Editing a minibinder against endoribonuclease YbeY

Our target is the endoribonuclease YbeY from Bacillota: MPLITAVVPEDLDVRMEWFELLQQVGEEMLDQEGMTGAEVSLLLTNDTHIHELNKKWRGIDAPTDVLSFALREGERILLPAEGQPELLGDVVISVPRAQIQAEKYDHSVERELAFLLTHGILHLLGYDHQTRSDAETMEIRQEAVLSDLGLGRRGRGV

We start from this 66-residue minibinder: PVRVYFKLPENGFPVFRLDFPDGIVLRIYVNTPVSDDVVERYAKRFARFFGVPDEEIEFLPKNLPQ

The two are predicted to dock like this:
Amino acid sequence: MPLITAVVPEDLDVRMEWFELLQQVGEEMLDQEGMTGAEVSLLLTNDTHIHELNKKWRGIDAPTDVLSFALREGERILLPAEGQPELLGDVVISVPRAQIQAEKYDHSVERELAFLLTHGILHLLGYDHQTRSDAETMEIRQEAVLSDLGLGRRGRGV
Amino acid sequence: PVRVYFKLPENGFPVFRLDFPDGIVLRIYVNTPVSDDVVERYAKRFARFFGVPDEEIEFLPKNLPQ
């Protein structure tokens, strides 16, 4: 079970189909990166709450579409206790911003949410340009997962 | 204190609920049945986003009626 998903606030309009889809996206992204069985905490929220988290925890008073909080960033993390999956960290997504971006780029909301989730997961795994400072590497790895799940840039096939 | 409730499934997804003293409510969706250890772990993790330490979390009845 790769994702535990929280939703805030109470009135955030999310579709139940998204939870199953994002589970598949997270699982495939982790499998591709050799992290089968790891877990990610996902928070779906609005612009107000993600802005507050960005300010509170990152010191950045600016809106954003996605935040990542790697468990390894705050301290050296030993393997979890016996019988527990390895928790990599947290990904936070603004649903309203994802909806606006999906419309702007002529993509489904599902593709936009999946894109932000895969991006967040790669950051949790340390893809911050250490071995190859190249956004193309991340983009290729993300698009492989999205295309495999039918969320590629070829929306015309549906 | 943050109060943790186990809710009945919503459309096939088990749901936990975290009620914060200031009125914030989180709904936590899981894809499969989860153990009490998973509930505790994720309740603590999400509460920390809102500045609540582990010792200020109260777990209410956790068993689902079946």

The site centers on an exposed strand of the target. The binder's third strand pairs with it through backbone hydrogen bonds to target T5 and V7. The binder's helix lies across target I4, S41 and L43, with salt bridges to E39 and D90, while binder F13 and Y29 cover target M16 and F19.

Every structure and outcome here is computed, so treat each as a plausible estimate rather than a measurement. We build each mutant on the best design so far, the template, and compare it with that design.

Mutant 1. We begin with N11->Y + F49->W. Binder N11, in a loop, rests on target M16, and F49, on the helix, touches target L53, F69 and D90. Predicted affinity is about the same, and the template stays. Y11 still meets M16, while W49 trades L53 for W57 and hydrogen-bonds to D90. Binder R27 loses its hydrogen bond to the target backbone at E10, so gains and losses may cancel.

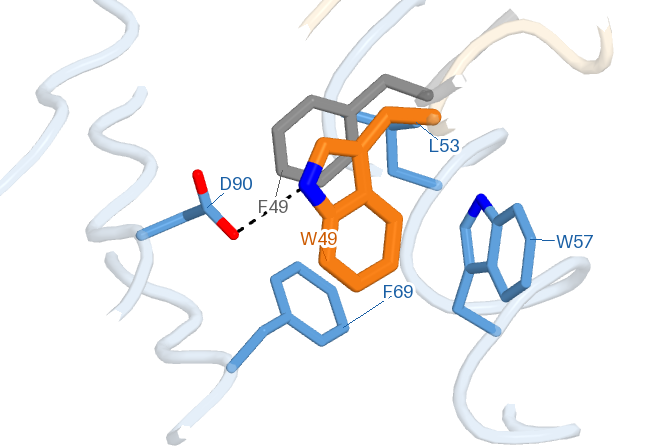
F49->W, with the old side chain in gray, the new one in orange, and target L53, W57, F69 and D90 in blue. Dashes in these pictures mark polar contacts in a single prediction; the text follows the consensus of the predictions, so the two can differ.

Mutant 2. L26->W changes a third-strand residue that lies against target V8. The modelled interaction gets weaker, so we keep leucine. The tryptophan cannot be placed reliably, which may mean that its large ring fits poorly beside the paired strands.

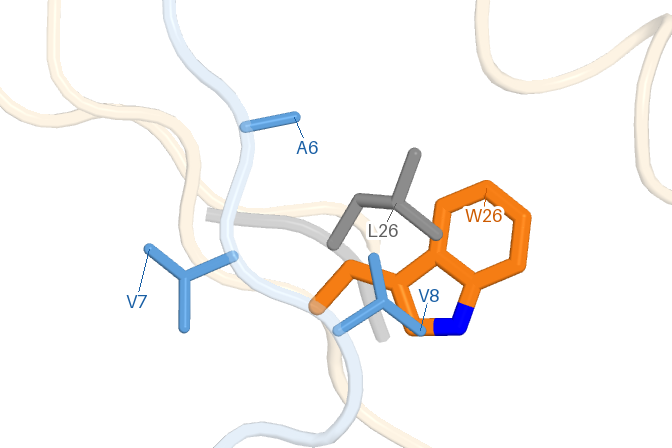
L26->W beside target A6, V7 and V8.

Mutant 3. R45->Y replaces a helix arginine that touches target L87 and forms a salt bridge with D90. The edit is computed to be roughly neutral and is not kept. Tyrosine contacts target S41, L87 and D90, and its hydrogen bond to D90 plausibly stands in for the salt bridge.

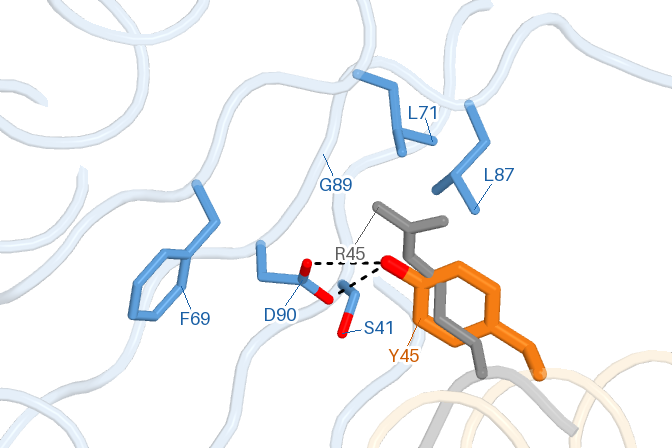
R45->Y among target S41, F69, L71, L87 and D90.

Mutant 4. With L26->F we return to the leucine on target V8. Predicted affinity hardly moves, and the template is unchanged. Phenylalanine keeps V8 and reaches target L43, and binder F50 picks up target L53, but this extra contact brings no evident benefit.

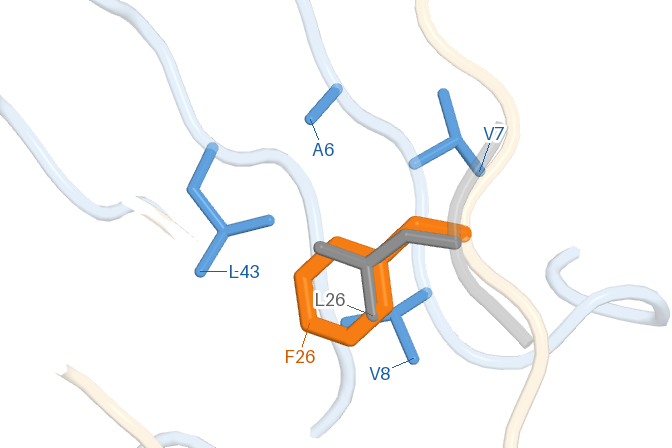
L26->F with target A6, V7, V8 and L43.

Mutant 5. N31->P alters the loop after the third strand, where asparagine touches target Q23. The modelled interface improves, and this becomes the template. Proline lies against target M1 and I4, although binder F13 loses target M16. The gain may come from the new nonpolar contact, or from proline's ring restricting the loop's motion.

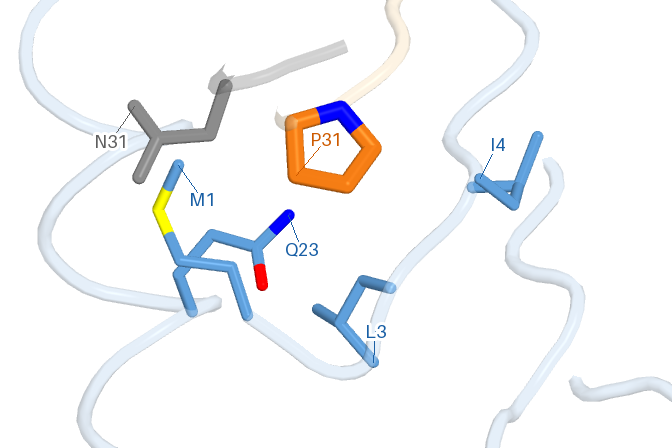
N31->P near target M1, L3, I4 and Q23.

Mutant 6. Y42->H is on the helix, where tyrosine touches target I4, E39 and L87 and hydrogen-bonds to E39. Predicted affinity rises, and we carry the edit forward. Histidine retains I4 and the bond to E39, contacts target V40 and S41, and adds a hydrogen bond to S41. Binder V38 also settles onto I4. The smaller ring, able to donate and accept hydrogen bonds, probably suits this partly polar patch.

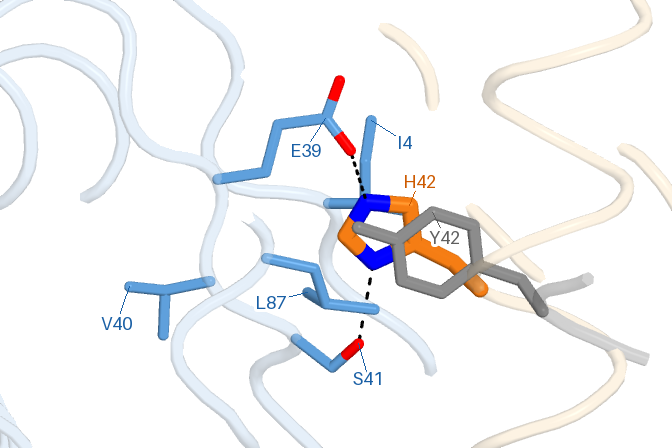
Y42->H among target I4, E39, V40, S41 and L87.

Mutant 7. L26->Y replaces a leucine that now touches both target A6 and V8. This is computed to be strongly unfavorable, and leucine stays. Tyrosine meets target V8 and L43, as phenylalanine did, while the binder's helix loses some packing against target I4, D90 and V92. Burying the hydroxyl could be costly, but the template has changed since mutant 4, so the comparison is imperfect.

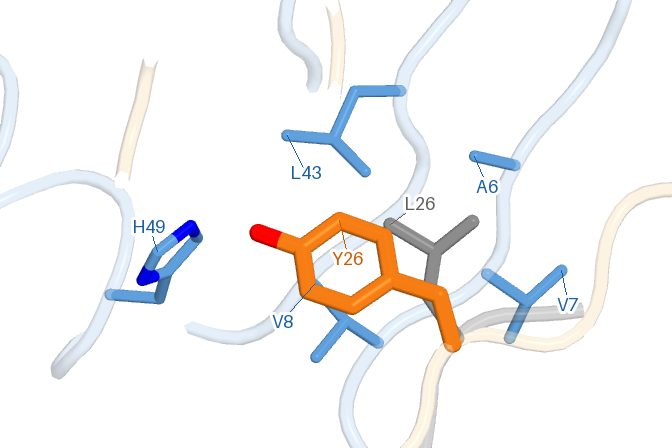
L26->Y with target A6, V7, V8, L43 and H49.

Mutant 8. I28->T changes a third-strand residue that only grazes target I4, T5 and A6. Predicted affinity falls, and we drop the edit. Threonine does contact A6, but binder L26 loses that residue and binder F13 loses target F19. Perhaps the more hydrophobic isoleucine helps position its neighbors.

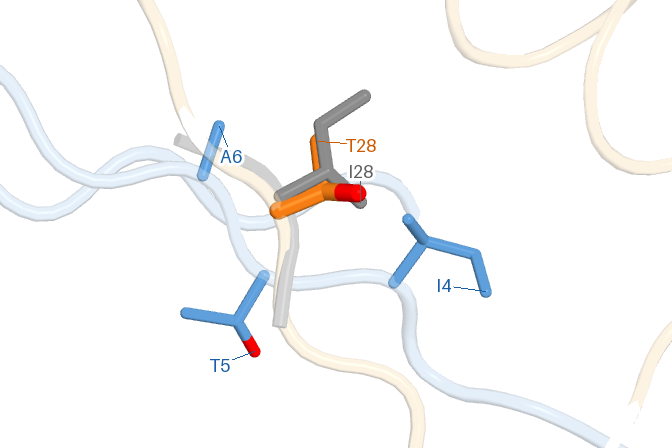
I28->T opposite target I4, T5 and A6.

Mutant 9. Now consider R27->I + F49->L. Binder R27 pairs its backbone with target V7 and hydrogen-bonds to the backbone of E10, while F49 touches target L43, L53, F69, D90 and V92. The pair is predicted to stabilize the complex, and both edits enter the template. I27 preserves the strand pairing and leans on E10. L49 keeps F69 and D90, and its backbone hydrogen-bonds to target W57, while binder L26 and F50 take up L43. Isoleucine's preference for strands or the repacking around leucine could be responsible; we cannot separate them.

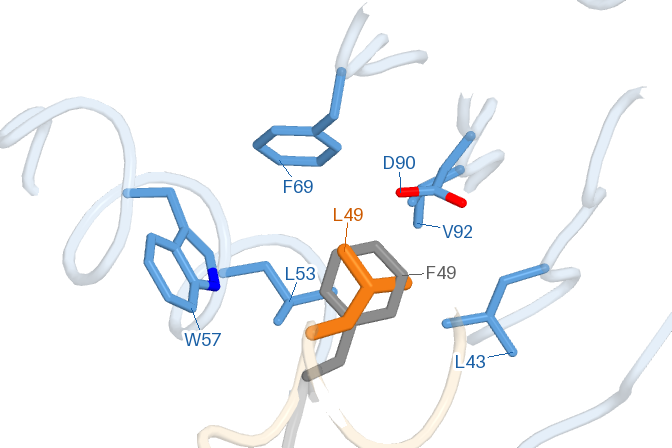
F49->L with target L43, L53, W57, F69, D90 and V92.

Mutant 10. F50->R sits at the end of the helix, where phenylalanine covers target V8 and L43. The modelled interface deteriorates, so F50 remains. Arginine merely brushes target H49 and K56. The likely cost is the loss of nonpolar cover, which a flexible, charged side chain supplies poorly.

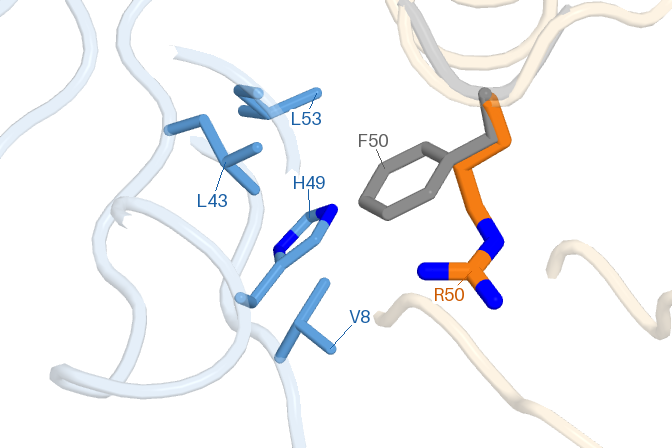
F50->R near target V8, L43, H49 and L53.

Mutant 11. I27->V shortens the strand residue that pairs with target V7 and leans on E10. The modelled interaction is essentially unchanged, and we stay with isoleucine. Valine makes the same contacts, suggesting that either beta-branched residue can serve here.

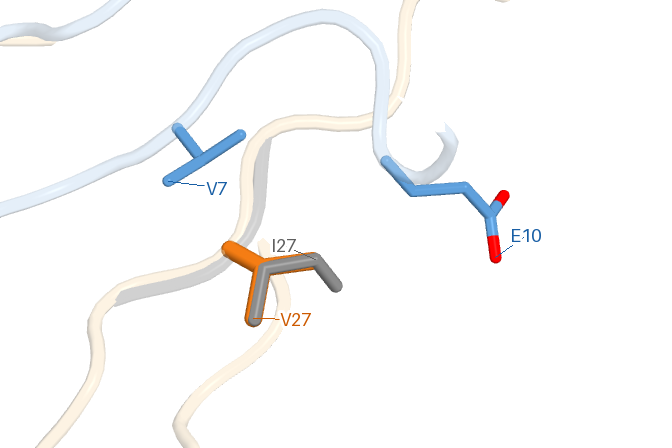
I27->V beside target V7 and E10.

Mutant 12. H42->L replaces the histidine that touches target I4, V40 and S41 and hydrogen-bonds to E39 and S41. Predicted affinity falls sharply, and histidine stays. Leucine holds only I4, and binder V38 loses its own contact there. Both tyrosine and histidine offer hydrogen bonds that leucine's side chain cannot, so polarity seems important at this position.

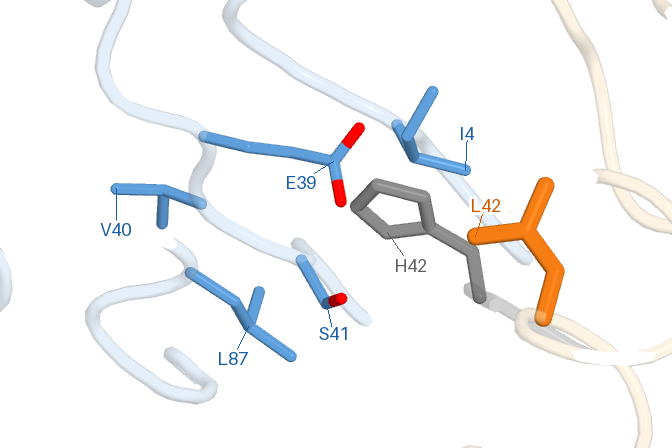
H42->L among target I4, E39, V40, S41 and L87.

Mutant 13. F46->M edits a helix residue that spans target I4, A6, S41, L42 and L43. It is predicted to destabilize the complex and is set aside. Methionine reaches only target V7 and L43, and binder H42 loses target V40. A slender, flexible chain probably cannot cover this surface as a flat ring does.

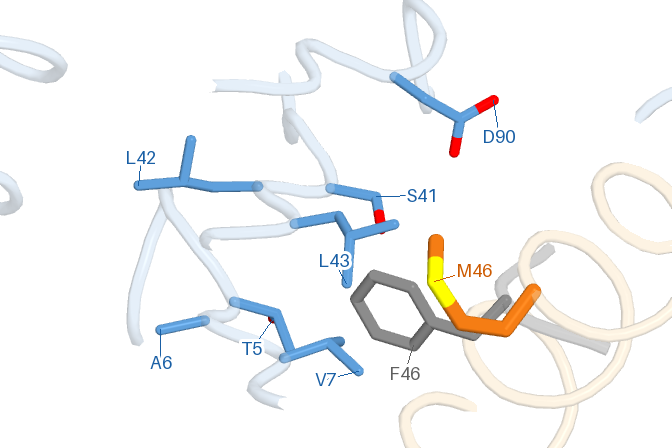
F46->M with target A6, V7, S41, L42 and L43.

Mutant 14. R41->M + F46->A changes that same phenylalanine along with the helix arginine that forms a salt bridge to target E39. The modelled interaction gets much weaker, and neither edit is kept. M41 rests on target L87, while A46 has no consistent partner. Losing the ring probably contributes, given mutant 13, but the missing salt bridge may matter too.

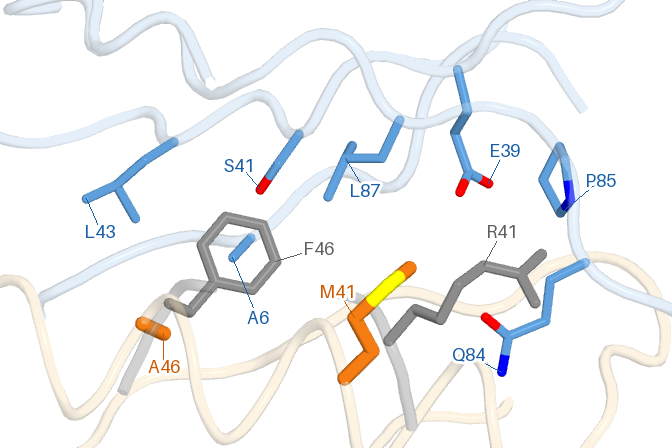
R41->M + F46->A with target A6, E39, S41, L43 and L87.

Mutant 15. G51->P lies just past the helix, where glycine is only in glancing contact with target K56 and W57. The modelled interface deteriorates markedly, so glycine stays. Proline makes no lasting contact, and farther away binder R17 loses its salt bridge to target E10, while binder I24 and V25 lose target H49 and E10, respectively. The local contacts explain little; the turn may need a backbone shape that proline cannot adopt.

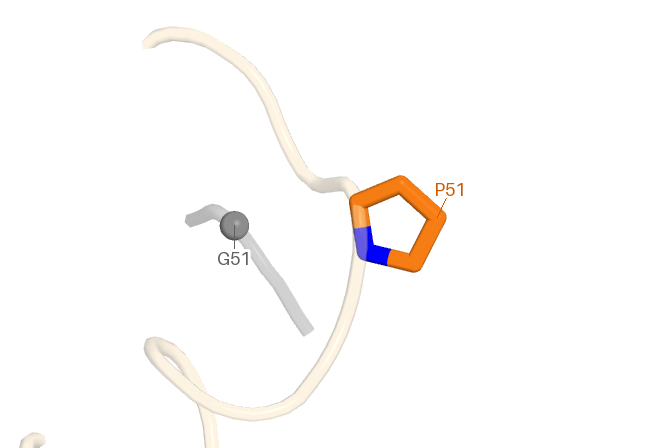
G51->P, with the old binder laid onto the new pose and no target residue close enough to draw.

Mutant 16. Next is Y29->W + F50->Y. Binder Y29 pairs with target T5 and touches V7, M16 and F19, while F50 covers target V8 and L43. Predicted affinity stays about level, and the template stands. W29 reproduces the tyrosine's contacts, and Y50 keeps L43, gives up V8 and hydrogen-bonds to target H49. Other aromatic residues appear tolerable, though opposing effects could be hidden in the pair.

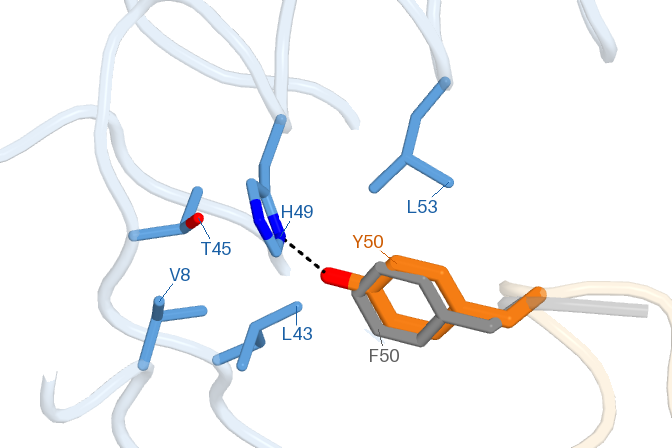
F50->Y near target V8, L43, T45, H49 and L53.

Mutant 17. In P31->K + F46->T, the loop proline now only skims target F19, E20 and Q23, whereas the phenylalanine spans the patch around target A6 and L43. The combination is computed to be highly unfavorable and is discarded. K31 contacts E20, but T46 scarcely reaches target A6 and D90. This fits a need for the ring, although removing proline may add to the cost.

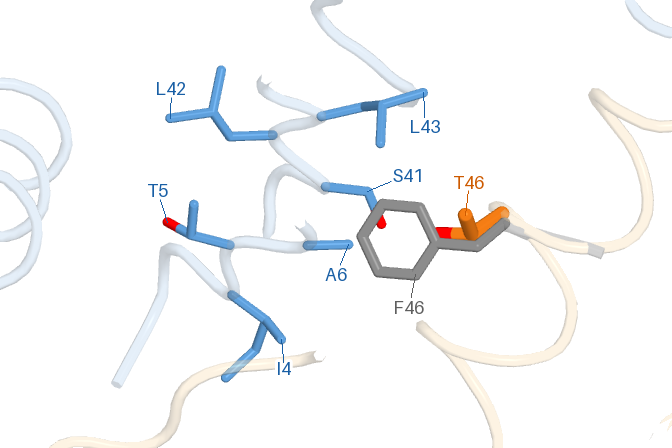
F46->T with target I4, T5, A6, S41, L42 and L43.

Mutant 18. N11->Y comes alone this time, at a loop residue that has no regular target partner in this template. The modelled interaction gets weaker, and asparagine stays. Tyrosine gains target M16, but binder R17, V25 and I27 all lose contact with target E10. Those losses, including the salt bridge, may outweigh the new packing.

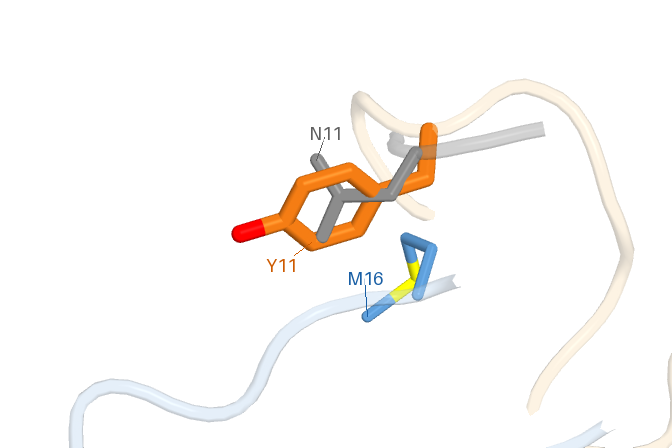
N11->Y beside target M16.

Mutant 19. I24->A trims a third-strand residue that touches target H49. The edit is computed to make little difference, and we keep the template. Alanine no longer holds on to the target, so the contact with H49 appears dispensable.

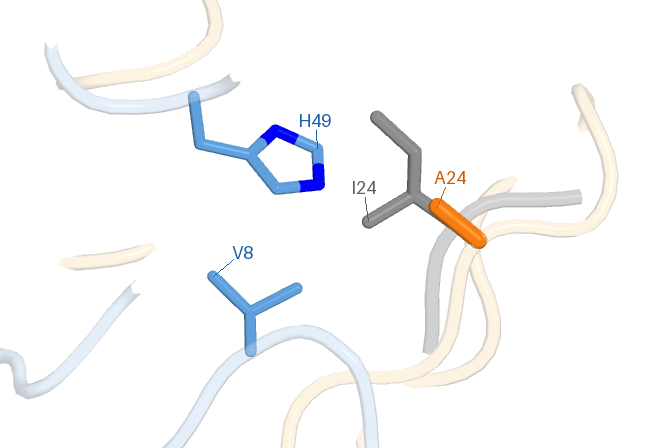
I24->A near target V8 and H49.

The best design overall is mutant 9, carrying R27->I + N31->P + Y42->H + F49->L: PVRVYFKLPENGFPVFRLDFPDGIVLIIYVPTPVSDDVVERHAKRFARLFGVPDEEIEFLPKNLPQ

Its interface is modelled with confidence and is computed to be far more favorable than that of the starting design.

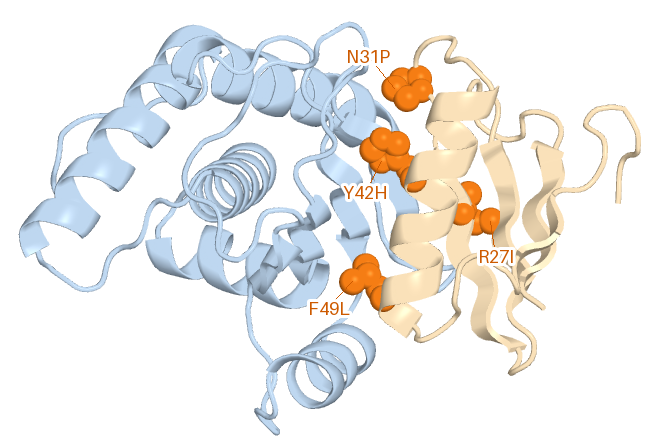
The whole final complex, with the target in pale blue, the binder in pale orange and the side chains that differ from the start as orange spheres.

So what does this target want? The predictions favor a binder strand paired with target T5 and V7, beside a helix that covers the neighboring surface. On the strand, they support leucine at 26 against target A6, V8 and L43, isoleucine or valine at 27, and an aromatic residue at 29 over target M16 and F19, followed by proline at 31.

On the helix, they favor histidine at 42, hydrogen-bonded to target E39 and S41, phenylalanine at 46 across the patch around target A6 and L43, and an aromatic ring at 50. Position 45 can meet target D90 with arginine or tyrosine. Leucine suits 49, though its predicted benefit is seen only together with I27.

The predictions argue against tryptophan or tyrosine at 26, threonine at 28, leucine at 42, loss of the ring at 46, arginine at 50, proline at 51 and, in the final template, tyrosine at 11. Several of these add a contact locally while others disappear elsewhere, so judge each edit across the whole modelled interface.